The target is a thioredoxin family protein from Pseudomonadota, possibly a single domain of a larger chain. The binding site combined a helix near its N-terminus with neighbouring loops and strand residues, offering exposed leucines among polar side chains and backbone groups. The binder was a nanobody.

Target sequence: MMSVQAINQQQFTELQTLKQGVQLYRFWAPWCPPCRAMGPIYEQVAEMLGTKALFGEVNVDEEPTLSAAHAIRSIPTLVIYKDGSEVKRFSGLMNAKDLQALTEQYL

Starting nanobody: DVQLVESGGGLVQPGGSLRLSCAASESISIGNLLAWYRQGPGEQRELVAVIITPEHSLYADSVKGRFTISRDNAKNMVYLLMSNLRPEDTAVYYCNRLSKSPWGQGTQVTVSS

Predicted starting complex, target first:
């Protein structure tokens, strides 16, 4: 079963040193109703595509430095990295079909 | 908590091969990300390879094409197959769940003629 991975600042930094692959990072918080609504959607897409990309999440309360470094102004915000570089960013709620299609553009 | 114990290091000549093993004290399925790190003399510990998904592993540029990370969930094992070894690969190698304490003692690899 593919699952969403909680990622802290050190883990993020280390993964980017490899400059490879596709990683998604969902910036979220437990107090954020649209973030909670996105949770099952993100898990669903992670189950479908998690063999091809890392599906990470960053709790902005636990990782303020990582969130600030990405200039996160609203949550949920999805950031997609490919080969060590940010290639796409989307804020707000997205349905599973659109999230899947967006992710597949970068696989 | 799950302990990871590294083994399989040793002295090897340049161009040689070695397989490192990492034994988990309990089911490795607790692991999401599984990685090998190394720390050379006087250096910071660096990520060498990581299994980020069942189908994809990532490698540091310095080892890409020479090292292969793999896992055997039935045996609770993670491996690092190292080939075409170079003196700069000399280091203590650590297995970890991506920068999570505690760290094991590591296993020494020395590449010298």
């Amino acid at each position: 079963m593919m699952s969403v991975q909680a990622i802290n600042q050190q883990q993020f930094t280390e993964l980017q040193t490899l400059k490879q692959g596709v990683q998604l990072y969902r910036f979220w918080a437990p107090w954020c109703p649209p973030c909670r609504a996105m949770g099952p959607i993100y898990e669903q897409v992670a189950e479908m595509l998690g063999t091809k990309a890392l599906f990470g999440e960053v709790n902005v309360d636990e990782e303020p430095t990582l969130s600030a470094a990405h200039a996160i102004r609203s949550i949920p915000t999805l950031v997609i990295y490919k080969d060590g570089s940010e290639v796409k960013r989307f804020s707000g709620l997205m349905n599973a079909k659109d999230l899947q299609a967006l992710t597949e553009q970068y696989l | 908590d799950v302990q990871l114990v590294e083994s399989g290091g040793g002295l090897v000549q340049p161009g040689g091969s070695l397989r490192l093993s990492c034994a988990a004290s309990e089911s490795i399925s607790i692991g999401n990300l599984l990685a090998w790190y190394r720390q050379g003399p006087g250096e910071q510990r660096e990520l060498v390879a990581v299994i980020i998904t069942p189908e994809h592993s990532l490698y540091a540029d310095s080892v890409k094409g020479r090292f292969t990370i793999s896992r055997d969930n039935a045996k609770n094992m993670v491996y690092l197959l190292m080939s075409n070894l170079r003196p700069e690969d000399t280091a203590v190698y650590y297995c970890n769940r991506l920068s999570k304490s505690p760290w094991g003692q590591g296993t020494q690899v020395t590449v010298s003629s």

All structures and outcomes here were computed, and none was measured. Numbering runs sequentially along each chain, without an antibody numbering scheme.

At the start, the nanobody's CDR2 lay along target residues Gly50 to Lys52 and reached Leu18 and Gln20. CDR3 met the target helix, where framework Tyr37 also hydrogen-bonded to Glu14. Each variant was built on the best design so far, called the reference, and compared with it. All mutations were in the binder.

## Variant 1: Leu33Phe and Leu58Ile

Leu33Phe in CDR1 and Leu58Ile in CDR2 left predicted binding about the same. Leu33 had only grazed the target's Ile7 and Leu54, whereas the larger phenylalanine rested against both and against Leu15. Ile58 kept the original contacts with target Leu18 and Gln20. The added hydrophobic contact brought no clear gain, and the starting design remained the reference.

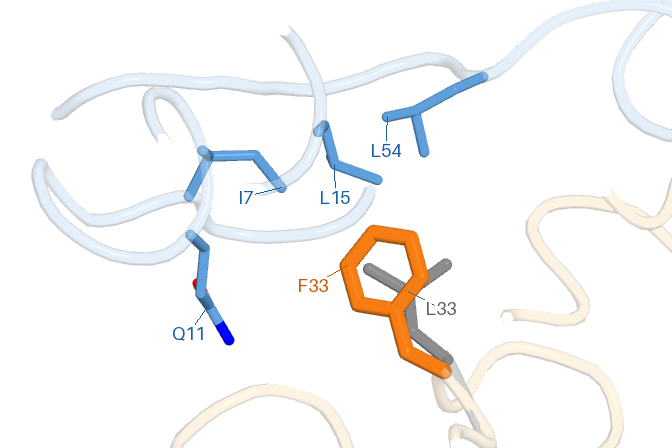
Leu33Phe beside target Ile7, Leu15 and Leu54, with the old side chain in gray, the new one in orange and target residues in blue. Dashes in these pictures mark polar contacts in a single prediction; the text counts only contacts that most of the models share.

## Variant 2: Leu33Ile and Leu58Asn

With Leu33Ile and Leu58Asn, the calculation again showed no real preference. Ile33 touched target Gln5 and Leu54. The polar Asn58 kept Gln20 but gave up Leu18, which binder Val50 picked up. Both positions appeared tolerant, and neither mutation was kept.

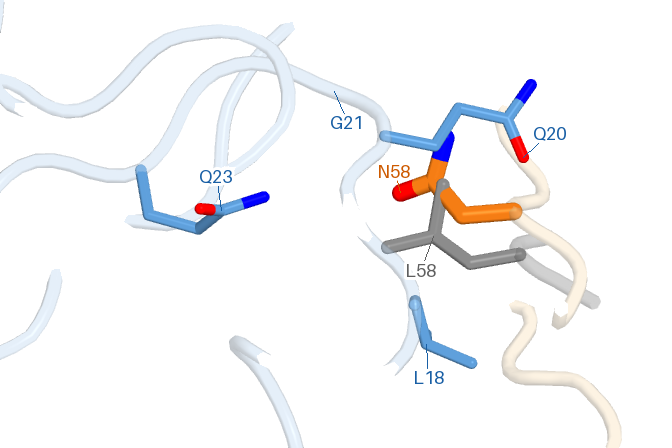
Leu58Asn near target Leu18, Gln20, Gly21 and Gln23.

## Variant 3: Thr53Tyr and Leu98Gln

Combining Thr53Tyr in CDR2 with Leu98Gln in CDR3 was predicted to weaken binding. Thr53 had sat against target Gly50 and Thr51, hydrogen-bonding to the latter's backbone; the bulky tyrosine met Ser3 instead. Gln98 preserved the backbone hydrogen bond to target Gln11 but lost leucine's hydrophobic contact with Leu15. Either loss could explain why the pair was dropped.

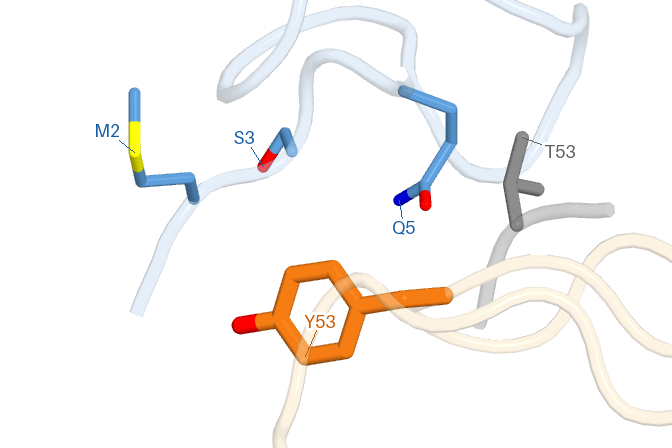
Thr53Tyr near target Met2, Ser3 and Gln5, with the old binder laid onto the new pose.

## Variant 4: Glu55Leu and Leu98Tyr

The variant carrying Glu55Leu in CDR2 and Leu98Tyr was predicted to bind far worse. Previously, Glu55 had touched target Thr51, and Leu98 had fitted against Gln11 and Leu15. The new complex could not be modelled reliably, so its contacts offer no explanation. Both replacements of Leu98 had now appeared in setbacks, and the leucine stayed.

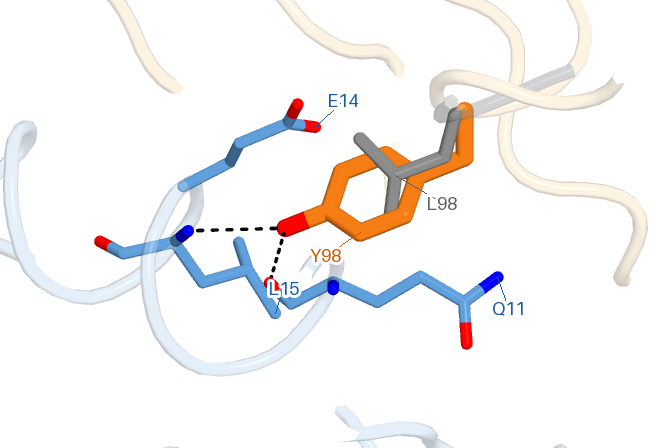
Leu98Tyr with target Gln11, Glu14 and Leu15.

## Variant 5: Ile52Asn and Tyr59Phe

Two CDR2 mutations, Ile52Asn and Tyr59Phe, were together expected to enhance affinity. Ile52 had only brushed target Leu15 and Leu54. Asparagine, whose amide can both donate and accept hydrogen bonds, bonded to Gln5 and the backbone of Ala53 while resting on Leu54. Binder Leu33 and His56 also settled against that leucine.

Phe59 retained tyrosine's backbone hydrogen bond to target Gln20, which needs no hydroxyl. The contacts thus point to Asn52, although it was not tested alone. This variant became the reference.

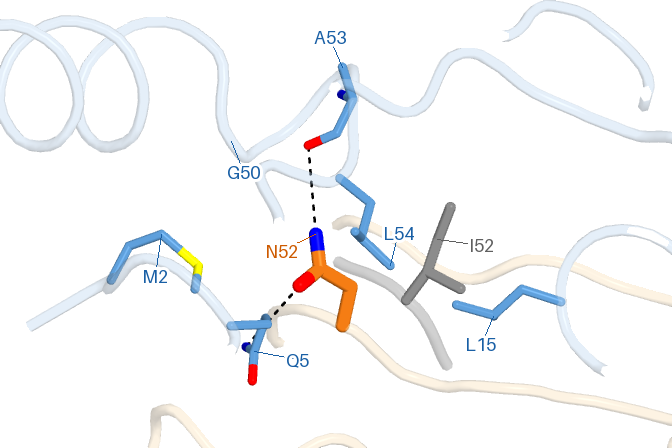
Ile52Asn among target Gln5, Leu15, Ala53 and Leu54.

## Variant 6: Ile30Val and Ser99His

Ile30Val in CDR1 and Ser99His in CDR3 made little difference to predicted affinity. The shorter Val30 touched target Met2 in place of Met1. His99 reproduced serine's contact with Gln10 and hydrogen bond to Glu14, and also leaned against Glu14. The ring seemed to do much the same job as the hydroxyl, and the reference stood.

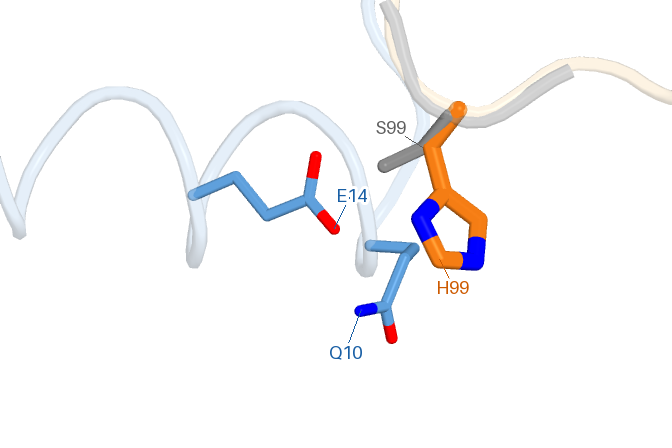
Ser99His next to target Gln10 and Glu14.

## Variant 7: Asn52Arg and Leu58Gln

The calculation strongly disfavored Asn52Arg with Leu58Gln. Arg52 bonded to the backbone of target Gly50, abandoning asparagine's links to Gln5, Ala53 and Leu54. Gln58 held Gln20 but lost Leu18. A similar loss had been tolerated with Asn58, so the likelier culprit was arginine, perhaps too long for this spot. Both mutations were discarded.

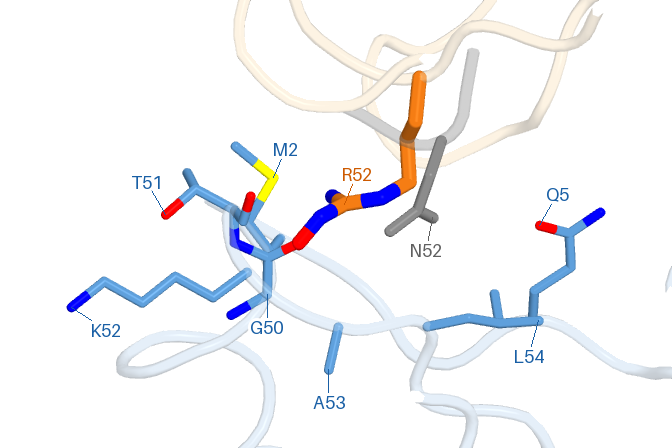
Asn52Arg beside target Gln5 and the stretch from Gly50 to Leu54.

## Variant 8: Phe59Tyr and Ser99Ala

Phe59Tyr, a reversion, and Ser99Ala were predicted to strengthen binding. Ala99 had no hydroxyl to offer target Glu14, but bonded to it through the backbone and nestled against Gln10 and Gln11. Tyr59 lost the backbone bond to target Gln20 and made only glancing contact there. Elsewhere, binder Asn52 added a backbone hydrogen bond to Gln5, and Leu58 moved from Gln20 to Leu54.

A small residue at position 99 may have let the nanobody settle more comfortably, though the two effects were not separated. Both mutations entered the reference.

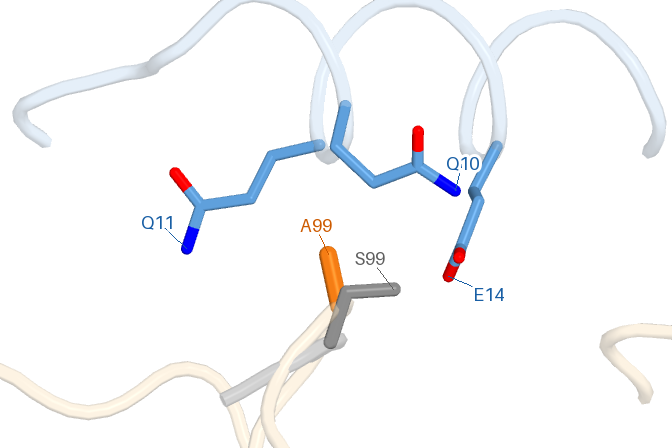
Ser99Ala against target Gln10, Gln11 and Glu14.

## Variant 9: His56Ile and Ala99Arg

His56Ile in CDR2, paired with Ala99Arg, was expected to reduce affinity sharply. Ile56 touched target Thr51, Lys52 and Ala53, just as histidine had, and Arg99 formed a salt bridge with Glu14. However, binder Asn52 lost its backbone bond to Gln5 and its hold on Ala53 and Leu54. Either the long arginine or the branched isoleucine may have displaced CDR2. The salt bridge did not rescue the pair, and the reference was retained.

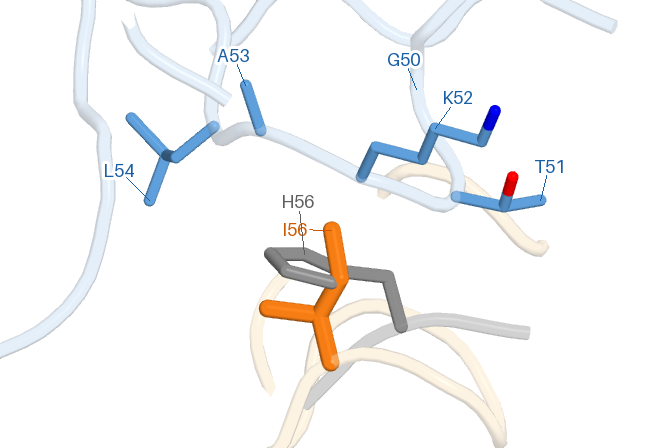
His56Ile along target Gly50 to Leu54.

## Variant 10: Pro54Lys and His56Leu

Pro54Lys and His56Leu, both in CDR2, were favored by the calculation. Pro54 had touched target Met1; lysine instead lay along Gly50 and Thr51 and formed a salt bridge with Glu47. Leu56 kept histidine's contacts with target Thr51, Lys52 and Ala53 and extended to Leu54. A charge pair and a hydrophobic contact were both plausible contributors.

Binder Leu33 also gained a backbone hydrogen bond to Gln5, while Asn52 gave up its bonds to Gln5 and Ala53. The variant took over as the reference.

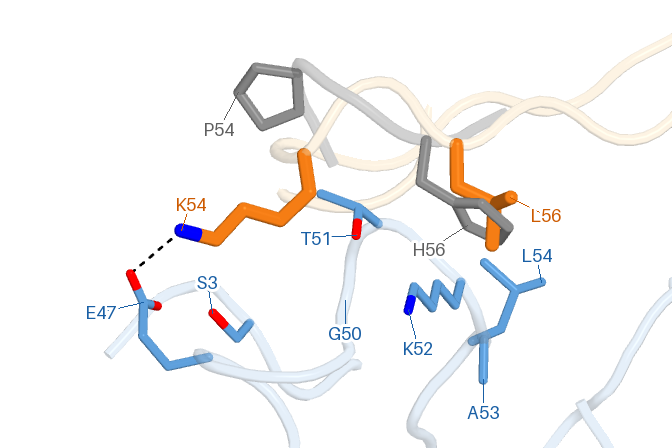
Pro54Lys and His56Leu with target Glu47 and Gly50 to Leu54.

## Variant 11: Gly31Leu and Leu58Ala

Predicted binding was essentially unchanged by Gly31Leu in CDR1 and Leu58Ala. Gly31 had skimmed target Met2, and leucine found no lasting partner. Ala58 lost target Leu54 but still touched Gln20, suggesting again that position 58 did not need a large hydrophobic side chain. Neither mutation was carried forward.

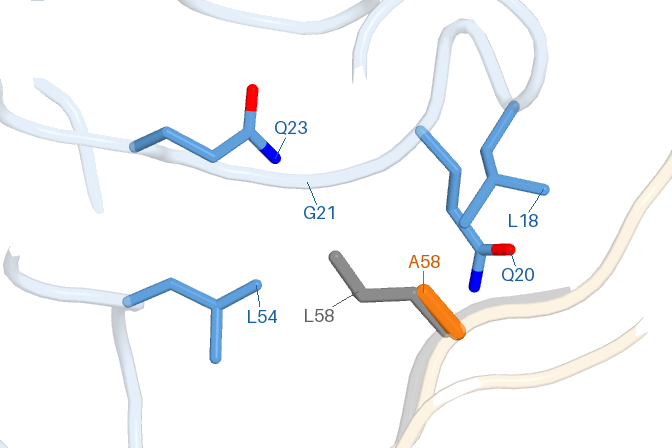
Leu58Ala near target Leu18, Gln20 and Leu54.

## Variant 12: Asn52Ile and Leu56Asn

Asn52Ile together with Leu56Asn was expected to hurt. In the reference, Asn52 hydrogen-bonded to the backbone of target Gly50; isoleucine could not, though it still touched Leu54. Asn56 bonded to the Ala53 backbone but lost Lys52 and Leu54, and binder Lys54 lost contact with Glu47. The two positions apparently suited the opposite arrangement, polar at 52 and hydrophobic at 56, which was retained.

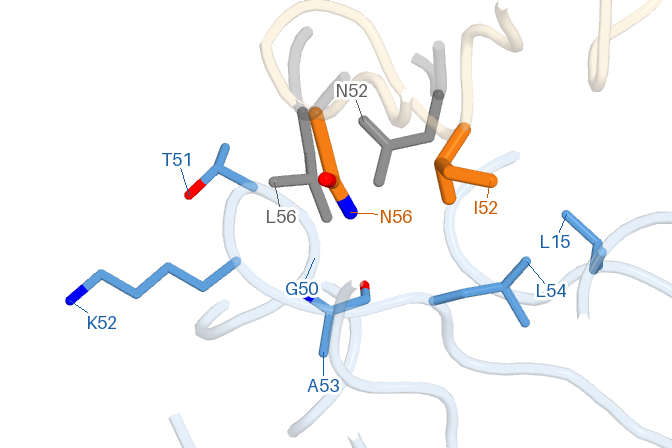
Asn52Ile and Leu56Asn beside target Leu15 and Gly50 to Leu54.

## Variant 13: Lys54Thr and Tyr59Phe

With Lys54Thr and Tyr59Phe, the nanobody was predicted to bind worse. Short, neutral Thr54 touched target Ser3 and bonded to the Gly50 backbone, but the Glu47 salt bridge was gone. Binder Asn52 lost Gly50 and Leu54, and Phe59 lost the backbone bond to Gln20 that Tyr59 made in this reference. Since Phe59 had earlier been part of an improvement, losing lysine seemed the likelier cause. The pair was set aside.

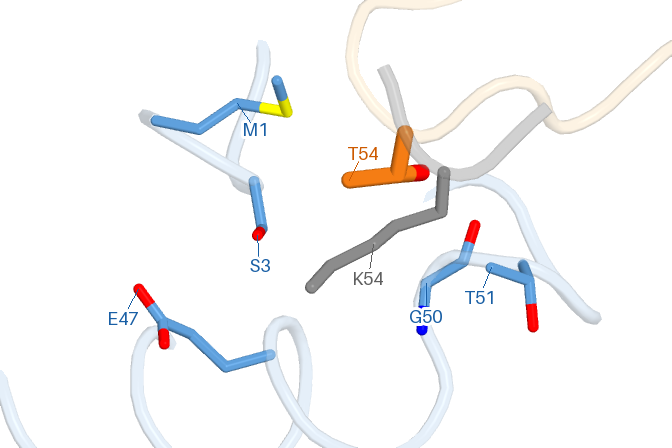
Lys54Thr near target Ser3, Glu47, Gly50 and Thr51.

## Variant 14: Asn32Tyr and Ala99Asn

Asn32Tyr in CDR1 and Ala99Asn were expected neither to help nor to hurt. Tyr32 stayed against target Gln5 but lacked asparagine's hydrogen bond to the Ser3 backbone. Asn99 traded a contact with Gln10 for a hydrogen bond to Glu14. These changes may have cancelled out, or each may have mattered little. The reference did not change.

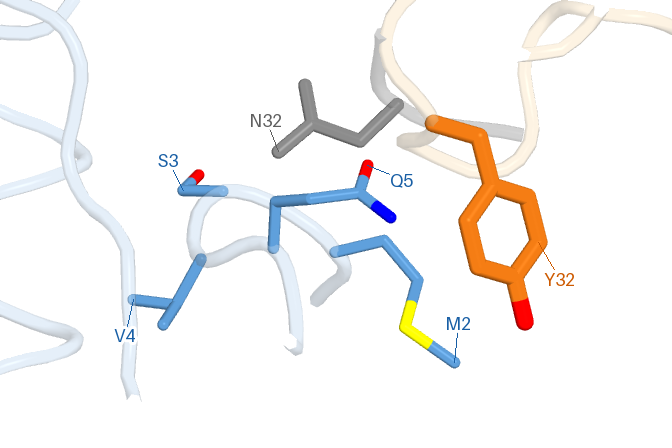
Asn32Tyr alongside target Met2 to Gln5.

## Variant 15: Leu56Val and Leu58Phe

The calculation disfavored Leu56Val combined with Leu58Phe. The shorter Val56 kept target Thr51 and Ala53 but no longer reached Lys52 or Leu54. Phe58 spread onto Gly21 and Gln23, yet binder Asn52 lost Gly50 and Leu54, and Leu33 lost its bond to Gln5. Valine, like isoleucine, branches close to the backbone and may fit poorly here, though the phenylalanine could also have shifted the loop. Both leucines stayed.

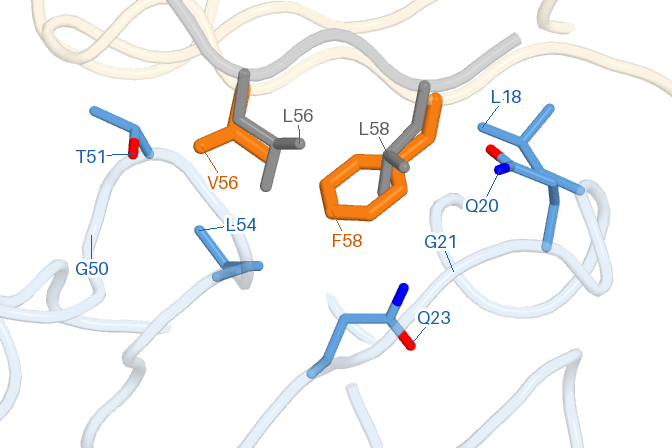
Leu56Val and Leu58Phe with target Gln20, Gly21, Gln23, Thr51 and Leu54.

## Variant 16: Leu33Met and Arg97Val

Leu33Met and the CDR3 mutation Arg97Val were predicted to weaken binding. Met33 kept target Gln5 and Leu15 and added Leu54, but lacked the backbone hydrogen bond to Gln5. Arg97 had been only marginally in contact with target Gln11, and valine made no stable contact. These modest changes do not clearly explain the outcome. The variant was not adopted.

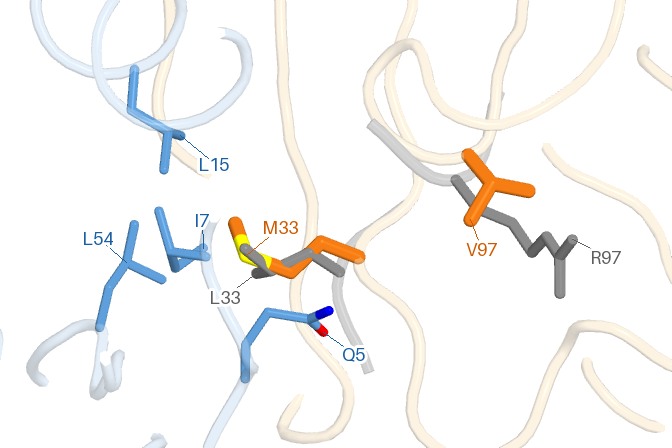
Leu33Met among target Gln5, Ile7, Leu15 and Leu54.

## Variant 17: Asn52Asp and Lys54Arg

Asn52Asp with Lys54Arg was expected to hurt considerably. Aspartate resembles asparagine in shape but cannot donate a side-chain hydrogen bond to a backbone carbonyl; it lost target Gly50 and Leu54 and only grazed Gln5. Arg54 kept the positive charge but lay against Ser3, without the Glu47 salt bridge. Two seemingly conservative swaps had removed both residues' interactions, and neither was kept.

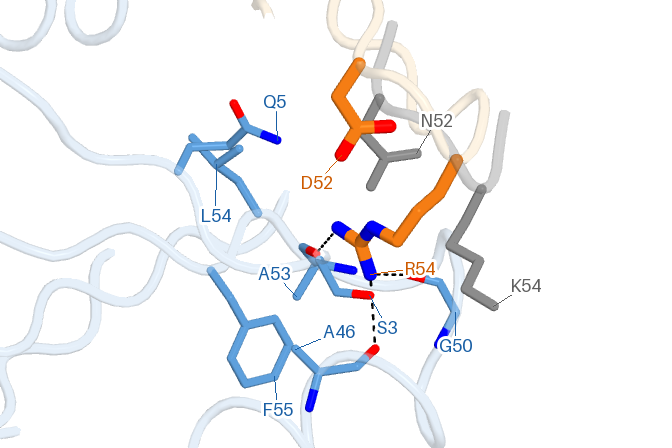
Asn52Asp and Lys54Arg near target Ser3, Gln5, Gly50 and Leu54.

## What the predictions favor

The best design was variant 10, predicted to bind far better than the start and modelled with a confident interface. It carried Ile52Asn, Pro54Lys, His56Leu and Ser99Ala, with position 59 back at tyrosine.

Final nanobody: DVQLVESGGGLVQPGGSLRLSCAASESISIGNLLAWYRQGPGEQRELVAVINTKELSLYADSVKGRFTISRDNAKNMVYLLMSNLRPEDTAVYYCNRLAKSPWGQGTQVTVSS

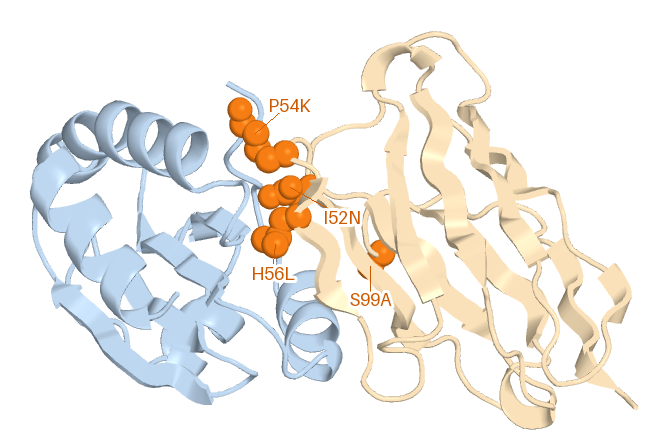
The whole final complex, with the target in pale blue, the binder in pale orange and side chains that differ from the start as orange spheres.

Because mutations came in pairs, preferences at single positions are inferences. In CDR2, the predictions favor a compact, neutral hydrogen-bonding residue at binder position 52, with asparagine meeting the target's Gly50 backbone and Leu54. They favor lysine at 54 to pair with target Glu47, and leucine at 56 to cover Thr51 through Leu54.

At the target helix, they favor keeping binder Leu98 against Gln11 and Leu15, with alanine at 99, although serine, histidine and asparagine were accommodated there. Framework Tyr37 and Leu47 met target Glu14 but were never varied. In CDR1, Asn32 and Leu33 held target Ser3 and Gln5, and larger residues brought no predicted gain. Position 58 accepted several small or medium side chains.

The predictions argue against arginine at binder positions 52, 54 or 99, aspartate or isoleucine at 52, shorter or beta-branched residues at 56, and replacing Leu98. Above all, they caution against gaining a contact elsewhere at the cost of CDR2's fit along target Gly50 to Leu54.